# Fitting a helical minibinder to an anti-sigma factor antagonist

This site on a bacterial anti-sigma factor antagonist poses a mixed chemical problem. Its largely helical surface sets methionines and a phenylalanine beside glycine and alanine, where there is little side chain to grip, and borders them with acidic, basic and polar groups. A binder has to cover the greasy part without stripping water from charges that it cannot pair.

The target sequence: MAGVEISIKMDGQIGIIAVAGSVDAHTVGDFDKKLKEVLAKTKSIIIDVAALEYIATAGLGALMASFNEVKKGGGNIILAGMSDKVKKVFDTMGFSKVFKIVGSVPEAKSAL

The starting design, a 64-residue minibinder: MTVEELVKQGKKKEAIEKAKEEIKEIGNDKDAKIKYFKKLMSFAENREQAIAFTEVYAYALQNQ

Computed backbone of the complex, before any changes:
Amino acid sequence: MAGVEISIKMDGQIGIIAVAGSVDAHTVGDFDKKLKEVLAKTKSIIIDVAALEYIATAGLGALMASFNEVKKGGGNIILAGMSDKVKKVFDTMGFSKVFKIVGSVPEAKSAL
Amino acid sequence: MTVEELVKQGKKKEAIEKAKEEIKEIGNDKDAKIKYFKKLMSFAENREQAIAFTEVYAYALQNQ
Repeated sequence: MAGVEISIKMDGQIGIIAVAGSVDAHTVGDFDKKLKEVLAKTKSIIIDVAALEYIATAGLGALMASFNEVKKGGGNIILAGMSDKVKKVFDTMGFSKVFKIVGSVPEAKSAL
Repeated sequence: MTVEELVKQGKKKEAIEKAKEEIKEIGNDKDAKIKYFKKLMSFAENREQAIAFTEVYAYALQNQ
């Protein structure tokens, strides 16, 4: 089943989650599980979305829940490499006013 | 009762239904809806409730 590829890398205290493919009803469980894994380790998180093709409402829910947890703990989640297509979804939802969105993972590291 | 009071009393399902009604009453003002959504998230006591409040917000935007 095509869907989502998710990798996690720790760079010191920074958790970097790379998401490739689509976060939809079939794959959101995997996405949520990986978010929780990183949240257990750190509150300084980068989500590399350069290869993210699509994110459904349930995926946005998992993302916002993770952001809410991180912010309450004094951390942050920064999104890196967002495509114009996904950016339009975030703009429509008003989430571009919620998240810091940057062009690359190195830029996100500097912003943490 | 307010959403915050319902959450504090452990009435999580009722809090979600109240949030649906209140965000519907804001009408077609996206900035006000975003401000209300941030307030809801400040009330959330766990991940499942934060997800549920996000879905309330997303649904309200899709149906304006």

The binder meets the target mainly through its third and fourth helices, and each trial mutates the best design so far. All the structures and binding outcomes here are computed, and none is measured.

## Trial 1: Tyrosine 57 to lysine

Versus the starting design, tyrosine 57 to lysine is predicted to bind far worse. On helix 4, the binder's Tyr57 lies against target Met93 and Phe95 and hydrogen-bonds to the Met93 backbone. Lysine keeps the Met93 interactions but misses Phe95, while binder Phe37 and Leu61 lose their hydrophobic contacts. I infer that the ring supports a whole nonpolar cluster. Tyrosine stays.

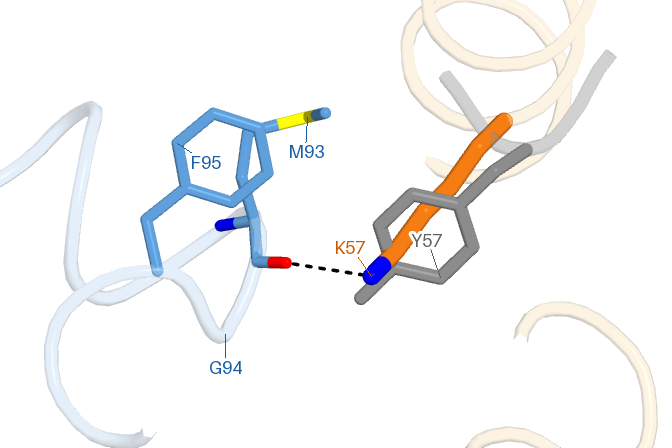
Tyrosine 57 to lysine, with the old side chain gray, the new one orange, and target Met93, Gly94 and Phe95 blue. Here and below, any dashes link polar atoms that lie close in one sampled model; a bond that most other predictions lack is treated as absent in the text.

## Trial 2: Aspartate 31 to threonine

In the aspartate 31 to threonine variant, the modelled interaction with the target is essentially preserved. The binder's Asp31, on helix 3, forms a salt bridge with target Lys97, whereas threonine finds no lasting partner. That ion pair seems to be worth little, perhaps because water competes for it. The mutation is not kept.

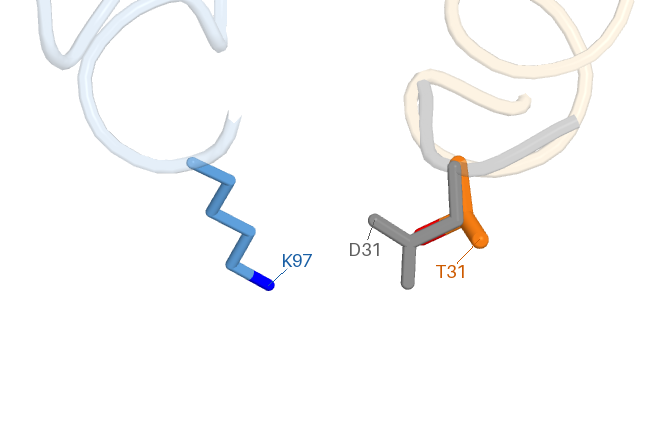
Aspartate 31 to threonine, beside target Lys97.

## Trial 3: Threonine 54 to alanine, glutamine 62 to leucine

By the model's reckoning, threonine 54 to alanine with glutamine 62 to leucine makes a weaker binder. Both sit on helix 4. Alanine still touches target Gly61 and Met64, and leucine trades a hydrogen bond to target Thr57 for contact with Val89, Thr92 and Met93. The binder's Phe37 also leaves target Phe95. Either loss might outweigh the added packing, and the pair is dropped.

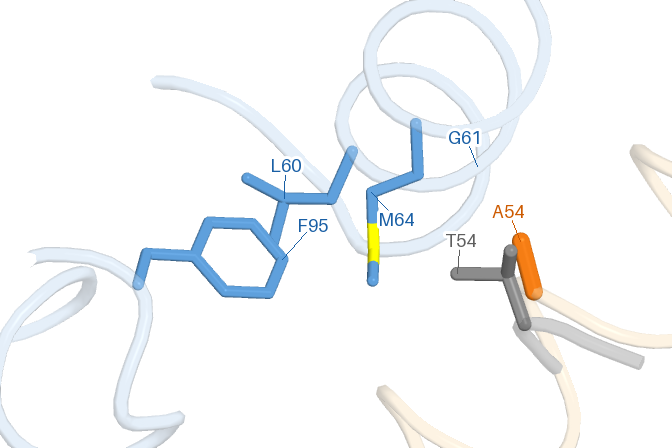
Threonine 54 to alanine, with target Leu60, Gly61, Met64 and Phe95.

## Trial 4: Arginine 47 to proline

I'd call arginine 47 to proline a heavy loser for predicted binding. From helix 4, the binder's Arg47 pairs with target Asp32 and Glu69, hydrogen-bonds to Ser66 and the Ala62 backbone, and rests against Lys36 and Ala65. Proline merely touches Asp32. Losing that polar network probably explains much of the cost, though proline may also strain the helix. Arginine stays.

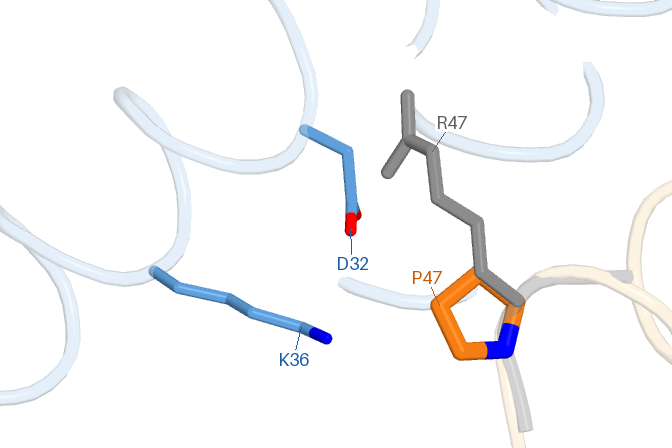
Arginine 47 to proline near target Asp32 and Lys36, with the old binder laid onto the new pose.

## Trial 5: Tyrosine 36 to phenylalanine, leucine 61 to valine

If tyrosine 36 to phenylalanine and leucine 61 to valine are introduced, the computed verdict for binding is improvement. Neither ring at binder position 36, on helix 3, steadily contacts the target. On helix 4, valine meets target Thr92 as well as the Met93 that leucine touches. Binder Ala58 also gains target Thr57, and binder Gln62 gains Met93. A shorter side chain may let the helix settle closer, although an internal effect of the phenylalanine is possible too. Both mutations carry forward.

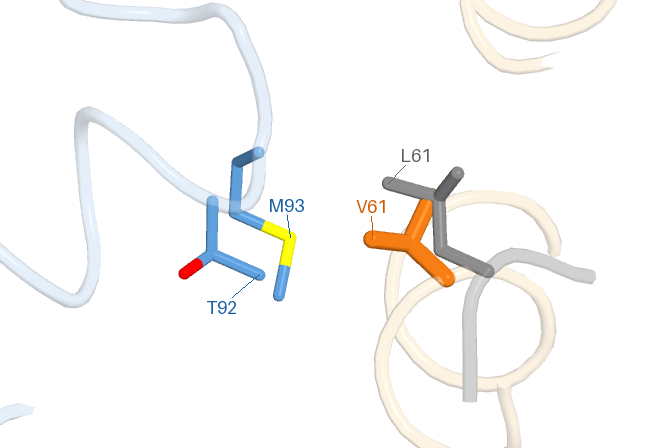
Leucine 61 to valine, beside target Thr92 and Met93.

## Trial 6: Isoleucine 51 to lysine, glutamate 55 to histidine

Per the predictions, isoleucine 51 to lysine with glutamate 55 to histidine appears to boost binding. On helix 4, isoleucine lies against target Gly61 and Ala62; lysine keeps Ala62 and adds a salt bridge to Asp32. Binder position 55 only grazes the target with either residue. The new ion pair is the likelier explanation, but the mutations are not tested apart. Both join the best design so far.

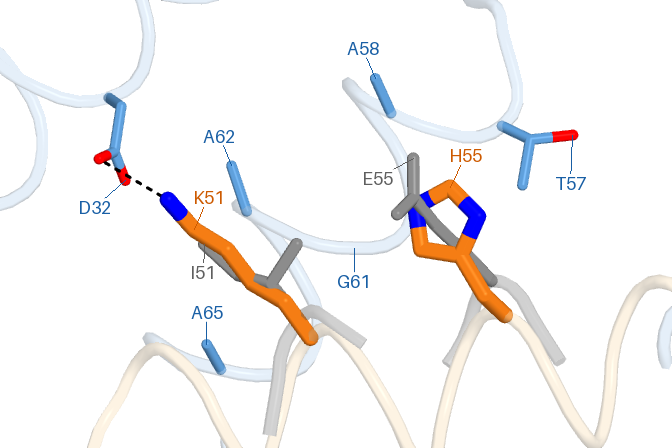
Isoleucine 51 to lysine and glutamate 55 to histidine, with target Asp32, Thr57, Gly61 and Ala62.

## Trial 7: Aspartate 31 to glutamate, methionine 41 to arginine

Versus the best design so far, aspartate 31 to glutamate with methionine 41 to arginine is predicted to bind worse. Both lie on helix 3. Glutamate loses the salt bridge to target Lys97. Arginine keeps methionine's contact with target Met64 and Asn68, but the backbone hydrogen bonds to Asn68 and Lys72 disappear, as does the bond from binder Ala44 to Lys72. Since the Lys97 bridge looks dispensable in trial 2, I suspect the arginine. Neither is kept.

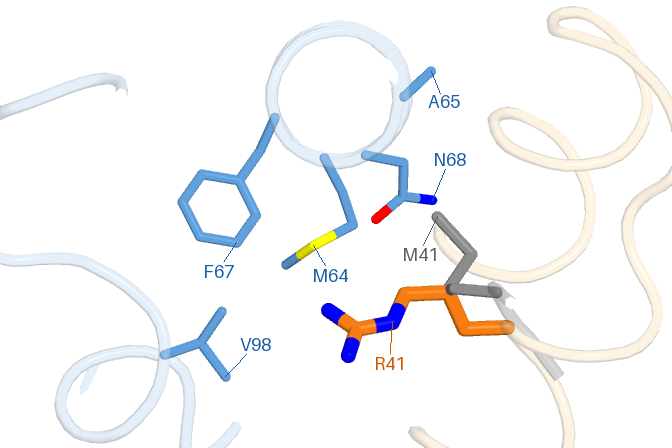
Methionine 41 to arginine, with target Met64, Ala65, Phe67 and Asn68.

## Trial 8: Methionine 41 to leucine, threonine 54 to valine

With methionine 41 to leucine and threonine 54 to valine, the modelled interaction is greatly weakened. Leucine still reaches target Met64 and Asn68, yet the backbone hydrogen bonds from binder positions 41 and 44 vanish again. Valine retains target Gly61 and Met64 and adds Phe95. The extra nonpolar contact apparently cannot make up for disturbing the end of helix 3. Both are discarded.

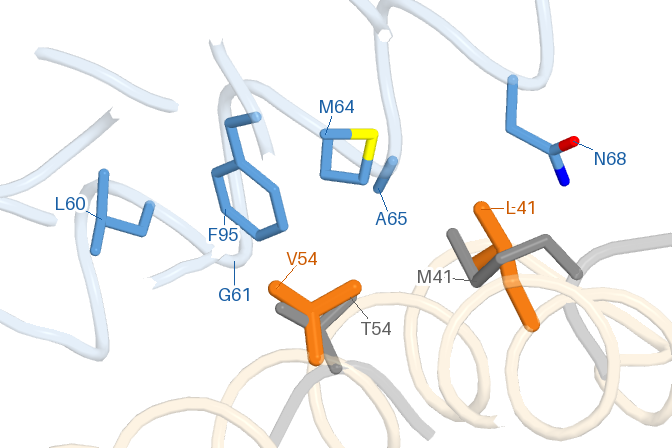
Methionine 41 to leucine and threonine 54 to valine, with target Gly61, Met64, Asn68 and Phe95.

## Trial 9: Alanine 50 to valine

By the model's reckoning, the alanine 50 to valine variant is a stronger binder. Alanine at this helix 4 position touches only target Ala65, while valine spans Met64, Ala65 and Asn68. Elsewhere, binder Ala58 gains target Met93 and binder Thr54 gives up Met64. This mutation earns the credit alone, plausibly because its added methyl groups fill spare room above the small target alanine. It carries forward.

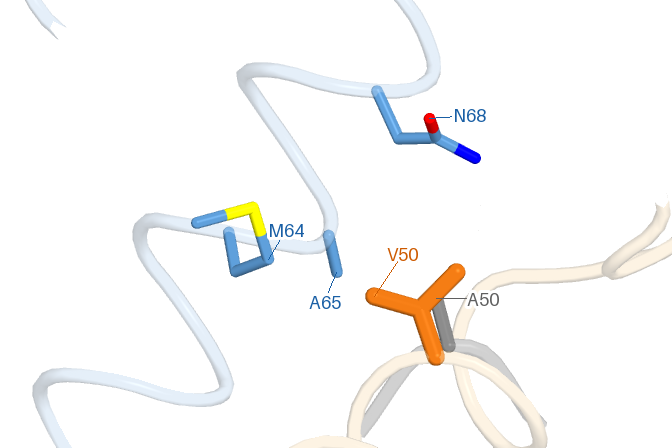
Alanine 50 to valine, with target Met64, Ala65 and Asn68.

## Trial 10: Methionine 41 to isoleucine, valine 61 to leucine

I'd call methionine 41 to isoleucine with valine 61 to leucine a loser for predicted binding. Isoleucine touches target Asn68 but loses Met64 and the backbone hydrogen bonds to Asn68 and Lys72. The restored leucine keeps target Met93 and loses Thr92. Both helices give up contacts, so either mutation could be responsible, and neither is retained.

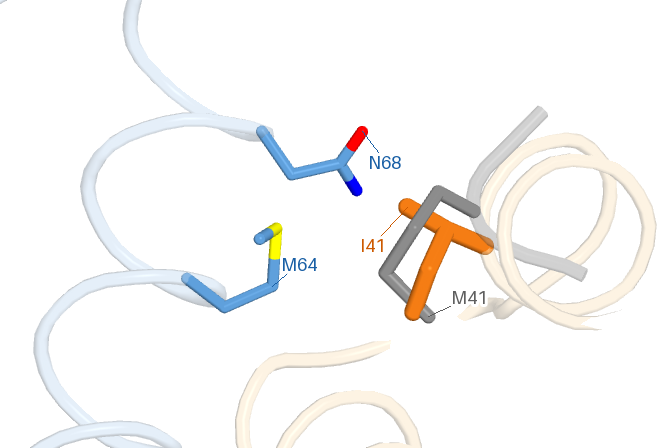
Methionine 41 to isoleucine, beside target Met64 and Asn68.

## Trial 11: Threonine 54 to valine

If threonine 54 to valine is introduced alone, the computed verdict is no real change in binding. Replacing hydroxyl with methyl extends contact from target Gly61 to Leu60 and Met64, but binder Met41 loses its backbone bond to target Lys72, and the effects may cancel. This points toward the leucine as the trouble in trial 8, though the background now differs. Threonine stays.

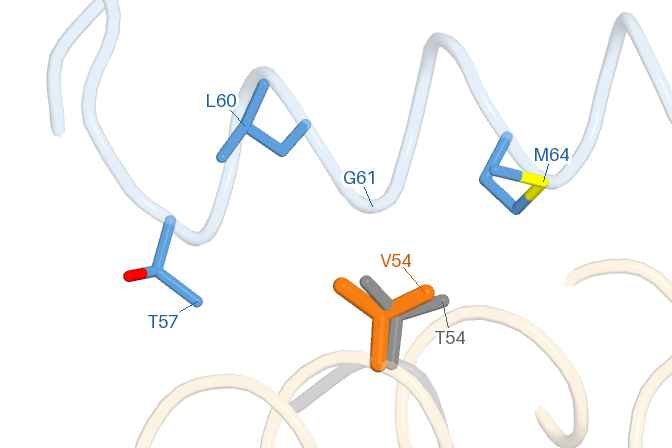
Threonine 54 to valine, with target Thr57, Leu60, Gly61 and Met64.

## Trial 12: Histidine 55 to glutamate, valine 61 to leucine

In the predictions, histidine 55 to glutamate with valine 61 to leucine appears to compromise binding. Glutamate makes fuller contact with target Thr57 than histidine does, but leucine again forfeits target Thr92, and binder Met41 loses its bond to target Lys72. Alongside trials 5 and 10, this suggests that valine suits position 61, without isolating it. The pair is dropped.

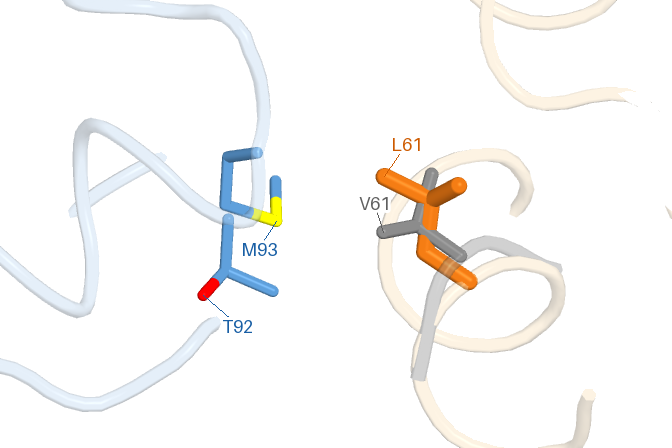
Valine 61 to leucine, beside target Thr92 and Met93.

## Trial 13: Lysine 38 to leucine, histidine 55 to glutamate

Versus the best design so far, lysine 38 to leucine with histidine 55 to glutamate is predicted to bind about equally well. Binder position 38, on helix 3, only brushes target Val98 with either side chain. Glutamate settles against target Thr57, and the other contacts hold. Both positions look peripheral, and neither mutation is adopted.

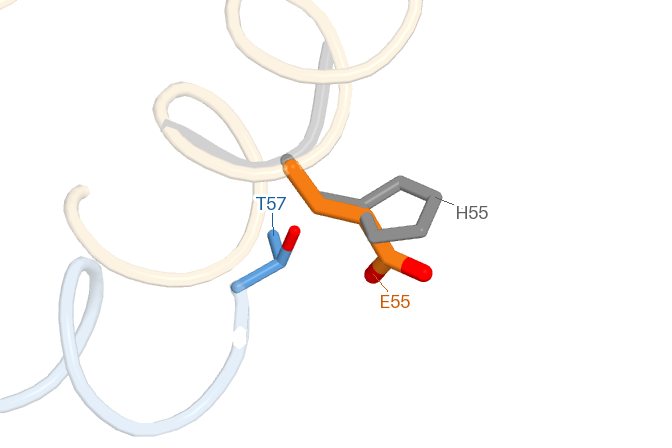
Histidine 55 to glutamate, beside target Thr57.

## Trial 14: Isoleucine 16 to valine, histidine 55 to glutamate

With isoleucine 16 to valine and histidine 55 to glutamate, the modelled interaction is weakened. Binder position 16, on helix 2, has no steady target contact, and position 55 just skims target Thr57 before and after. Binder Lys51 gains target Ala62, while binder Met41 loses its bond to target Lys72. That same loss is tolerated in trial 11, so the contacts do not really explain this result. Both are discarded.

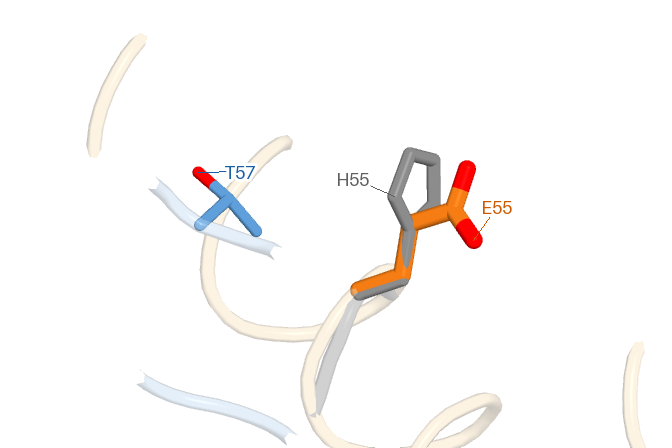
Histidine 55 to glutamate, shown with target Thr57.

## Trial 15: Valine 50 to threonine, tyrosine 57 to glutamate

The model reckons valine 50 to threonine with tyrosine 57 to glutamate a much weaker binder. Threonine keeps target Met64 and Ala65 but loses Asn68. Glutamate still touches target Met93, but loses Phe95 and the backbone hydrogen bond. Binder Met41 and Val61 shed contacts too. As in trial 1, a charge probably substitutes poorly for the ring in this greasy patch, though threonine may share the blame. Neither is kept.

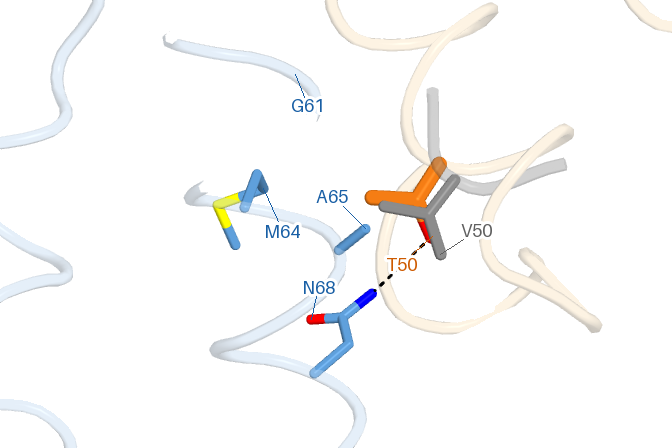
Valine 50 to threonine, with target Gly61, Met64, Ala65 and Asn68.

## Trial 16: Isoleucine 16 to valine, threonine 54 to valine

I'd call isoleucine 16 to valine with threonine 54 to valine roughly neutral for predicted binding. Binder position 16 remains out of contact, and the interface repeats trial 11: binder Val54 adds target Leu60 and Met64, while binder Met41 lets go of target Lys72. Valine 16 seems harmless here, which makes it hard to blame alone for trial 14. The design stays as it is.

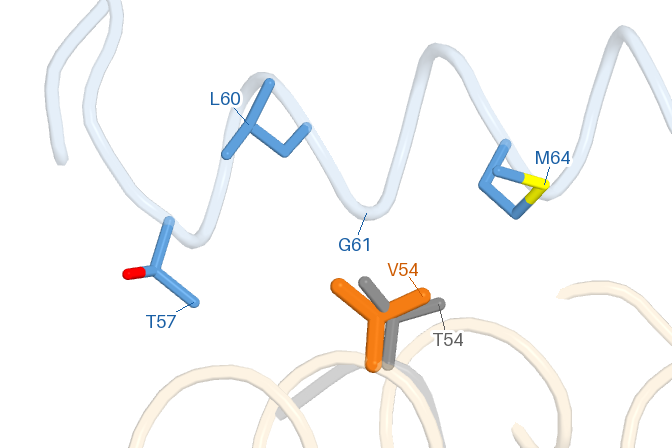
Threonine 54 to valine, near target Thr57, Leu60, Gly61 and Met64.

## Trial 17: Isoleucine 34 to leucine, phenylalanine 43 to tryptophan

If isoleucine 34 to leucine and phenylalanine 43 to tryptophan are introduced, computed binding hardly changes. On helix 3, position 34 shifts from target Phe95 to Lys97, and binder Asp31 picks up a salt bridge to that lysine. Neither aromatic residue at position 43 steadily engages the target. This edge of the interface seems to accept alternative arrangements. Neither mutation carries forward.

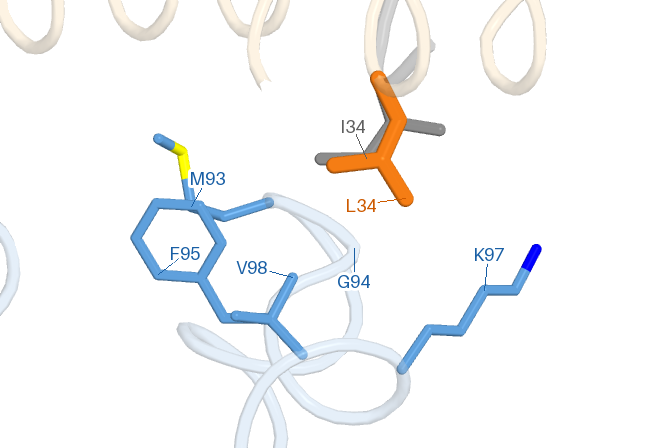
Isoleucine 34 to leucine, with target Gly94, Phe95, Lys97 and Val98.

## Trial 18: Lysine 51 to histidine, threonine 54 to leucine

Per the predictions, lysine 51 to histidine with threonine 54 to leucine appears to compromise binding. Histidine lies against target Gly61 and Ala62 but lacks lysine's salt bridge to Asp32. Leucine adds target Leu60 and Phe95, while binder Met41 loses its packing against target Asn68 and its bond to Lys72. The missing charge, the extra bulk over target Gly61, or both could be responsible. The pair is dropped.

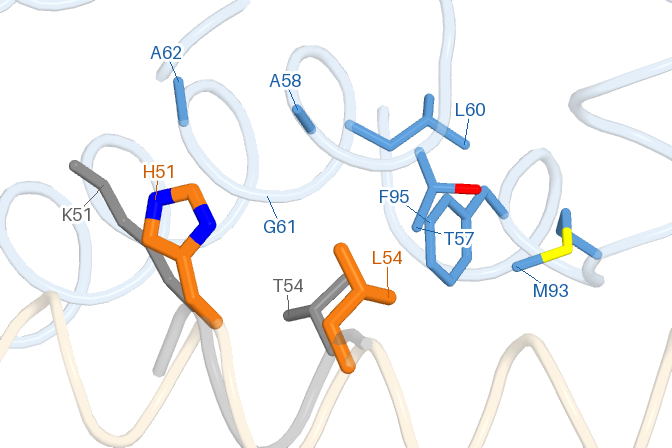
Lysine 51 to histidine and threonine 54 to leucine, with target Leu60, Gly61, Ala62 and Phe95.

## Trial 19: Arginine 47 to glutamate, tyrosine 57 to phenylalanine

Versus the best design so far, arginine 47 to glutamate with tyrosine 57 to phenylalanine is predicted to bind far worse. Glutamate pairs with target Lys36, but abandons arginine's network and puts a negative charge near Asp32. Phenylalanine keeps target Met93 and Phe95, yet has no hydroxyl for the backbone hydrogen bond. Given trial 4, I suspect mainly the loss of arginine, though the hydroxyl's worth is unresolved. Neither is kept.

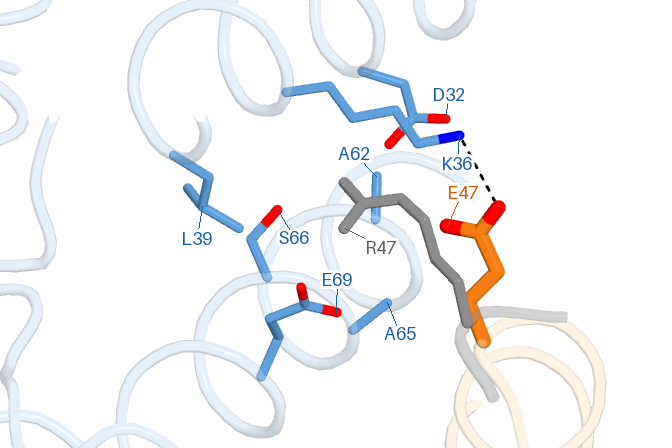
Arginine 47 to glutamate, with target Asp32, Lys36, Ser66 and Glu69.

## What this target wants from a binder

The best design overall comes from trial 9 and is predicted to bind far better than the start. It carries tyrosine 36 to phenylalanine, alanine 50 to valine, isoleucine 51 to lysine, glutamate 55 to histidine and leucine 61 to valine.

Its sequence: MTVEELVKQGKKKEAIEKAKEEIKEIGNDKDAKIKFFKKLMSFAENREQVKAFTHVYAYAVQNQ

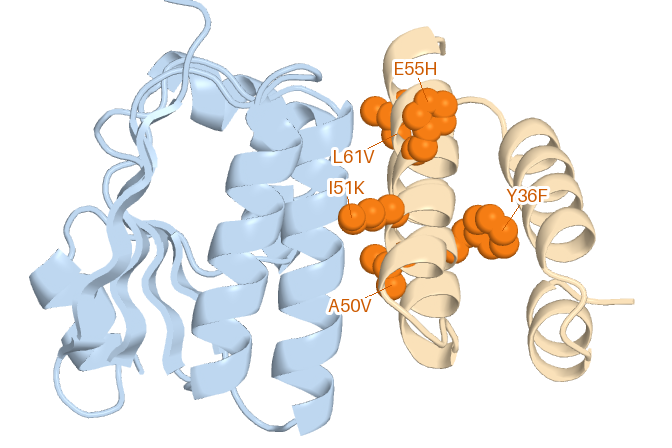
The final complex, with the target pale blue, the binder pale orange, and side chains that differ from the start as orange spheres.

The predictions favor a fourth helix anchored by charge at one end and an aromatic ring toward the other. Binder Arg47 bridges target Asp32 and Glu69, with binder Lys51 also pairing with Asp32, while binder Tyr57 covers target Met93 and Phe95. Compact hydrophobic side chains complete the fit: valine at position 50 over target Ala65, and probably valine at 61 against target Thr92 and Met93. Position 54 accepts threonine or valine.

On helix 3, the favored design keeps Phe37 against target Met64 and Phe95, and flexible, unbranched Met41 against target Met64 and Asn68. Every replacement of that methionine loses backbone hydrogen bonds and lowers predicted binding, although each comes with a second mutation.

The predictions argue against proline or an acid at binder position 47, a charge in place of the ring at 57, and extra nonpolar contact bought at the expense of the surrounding polar network.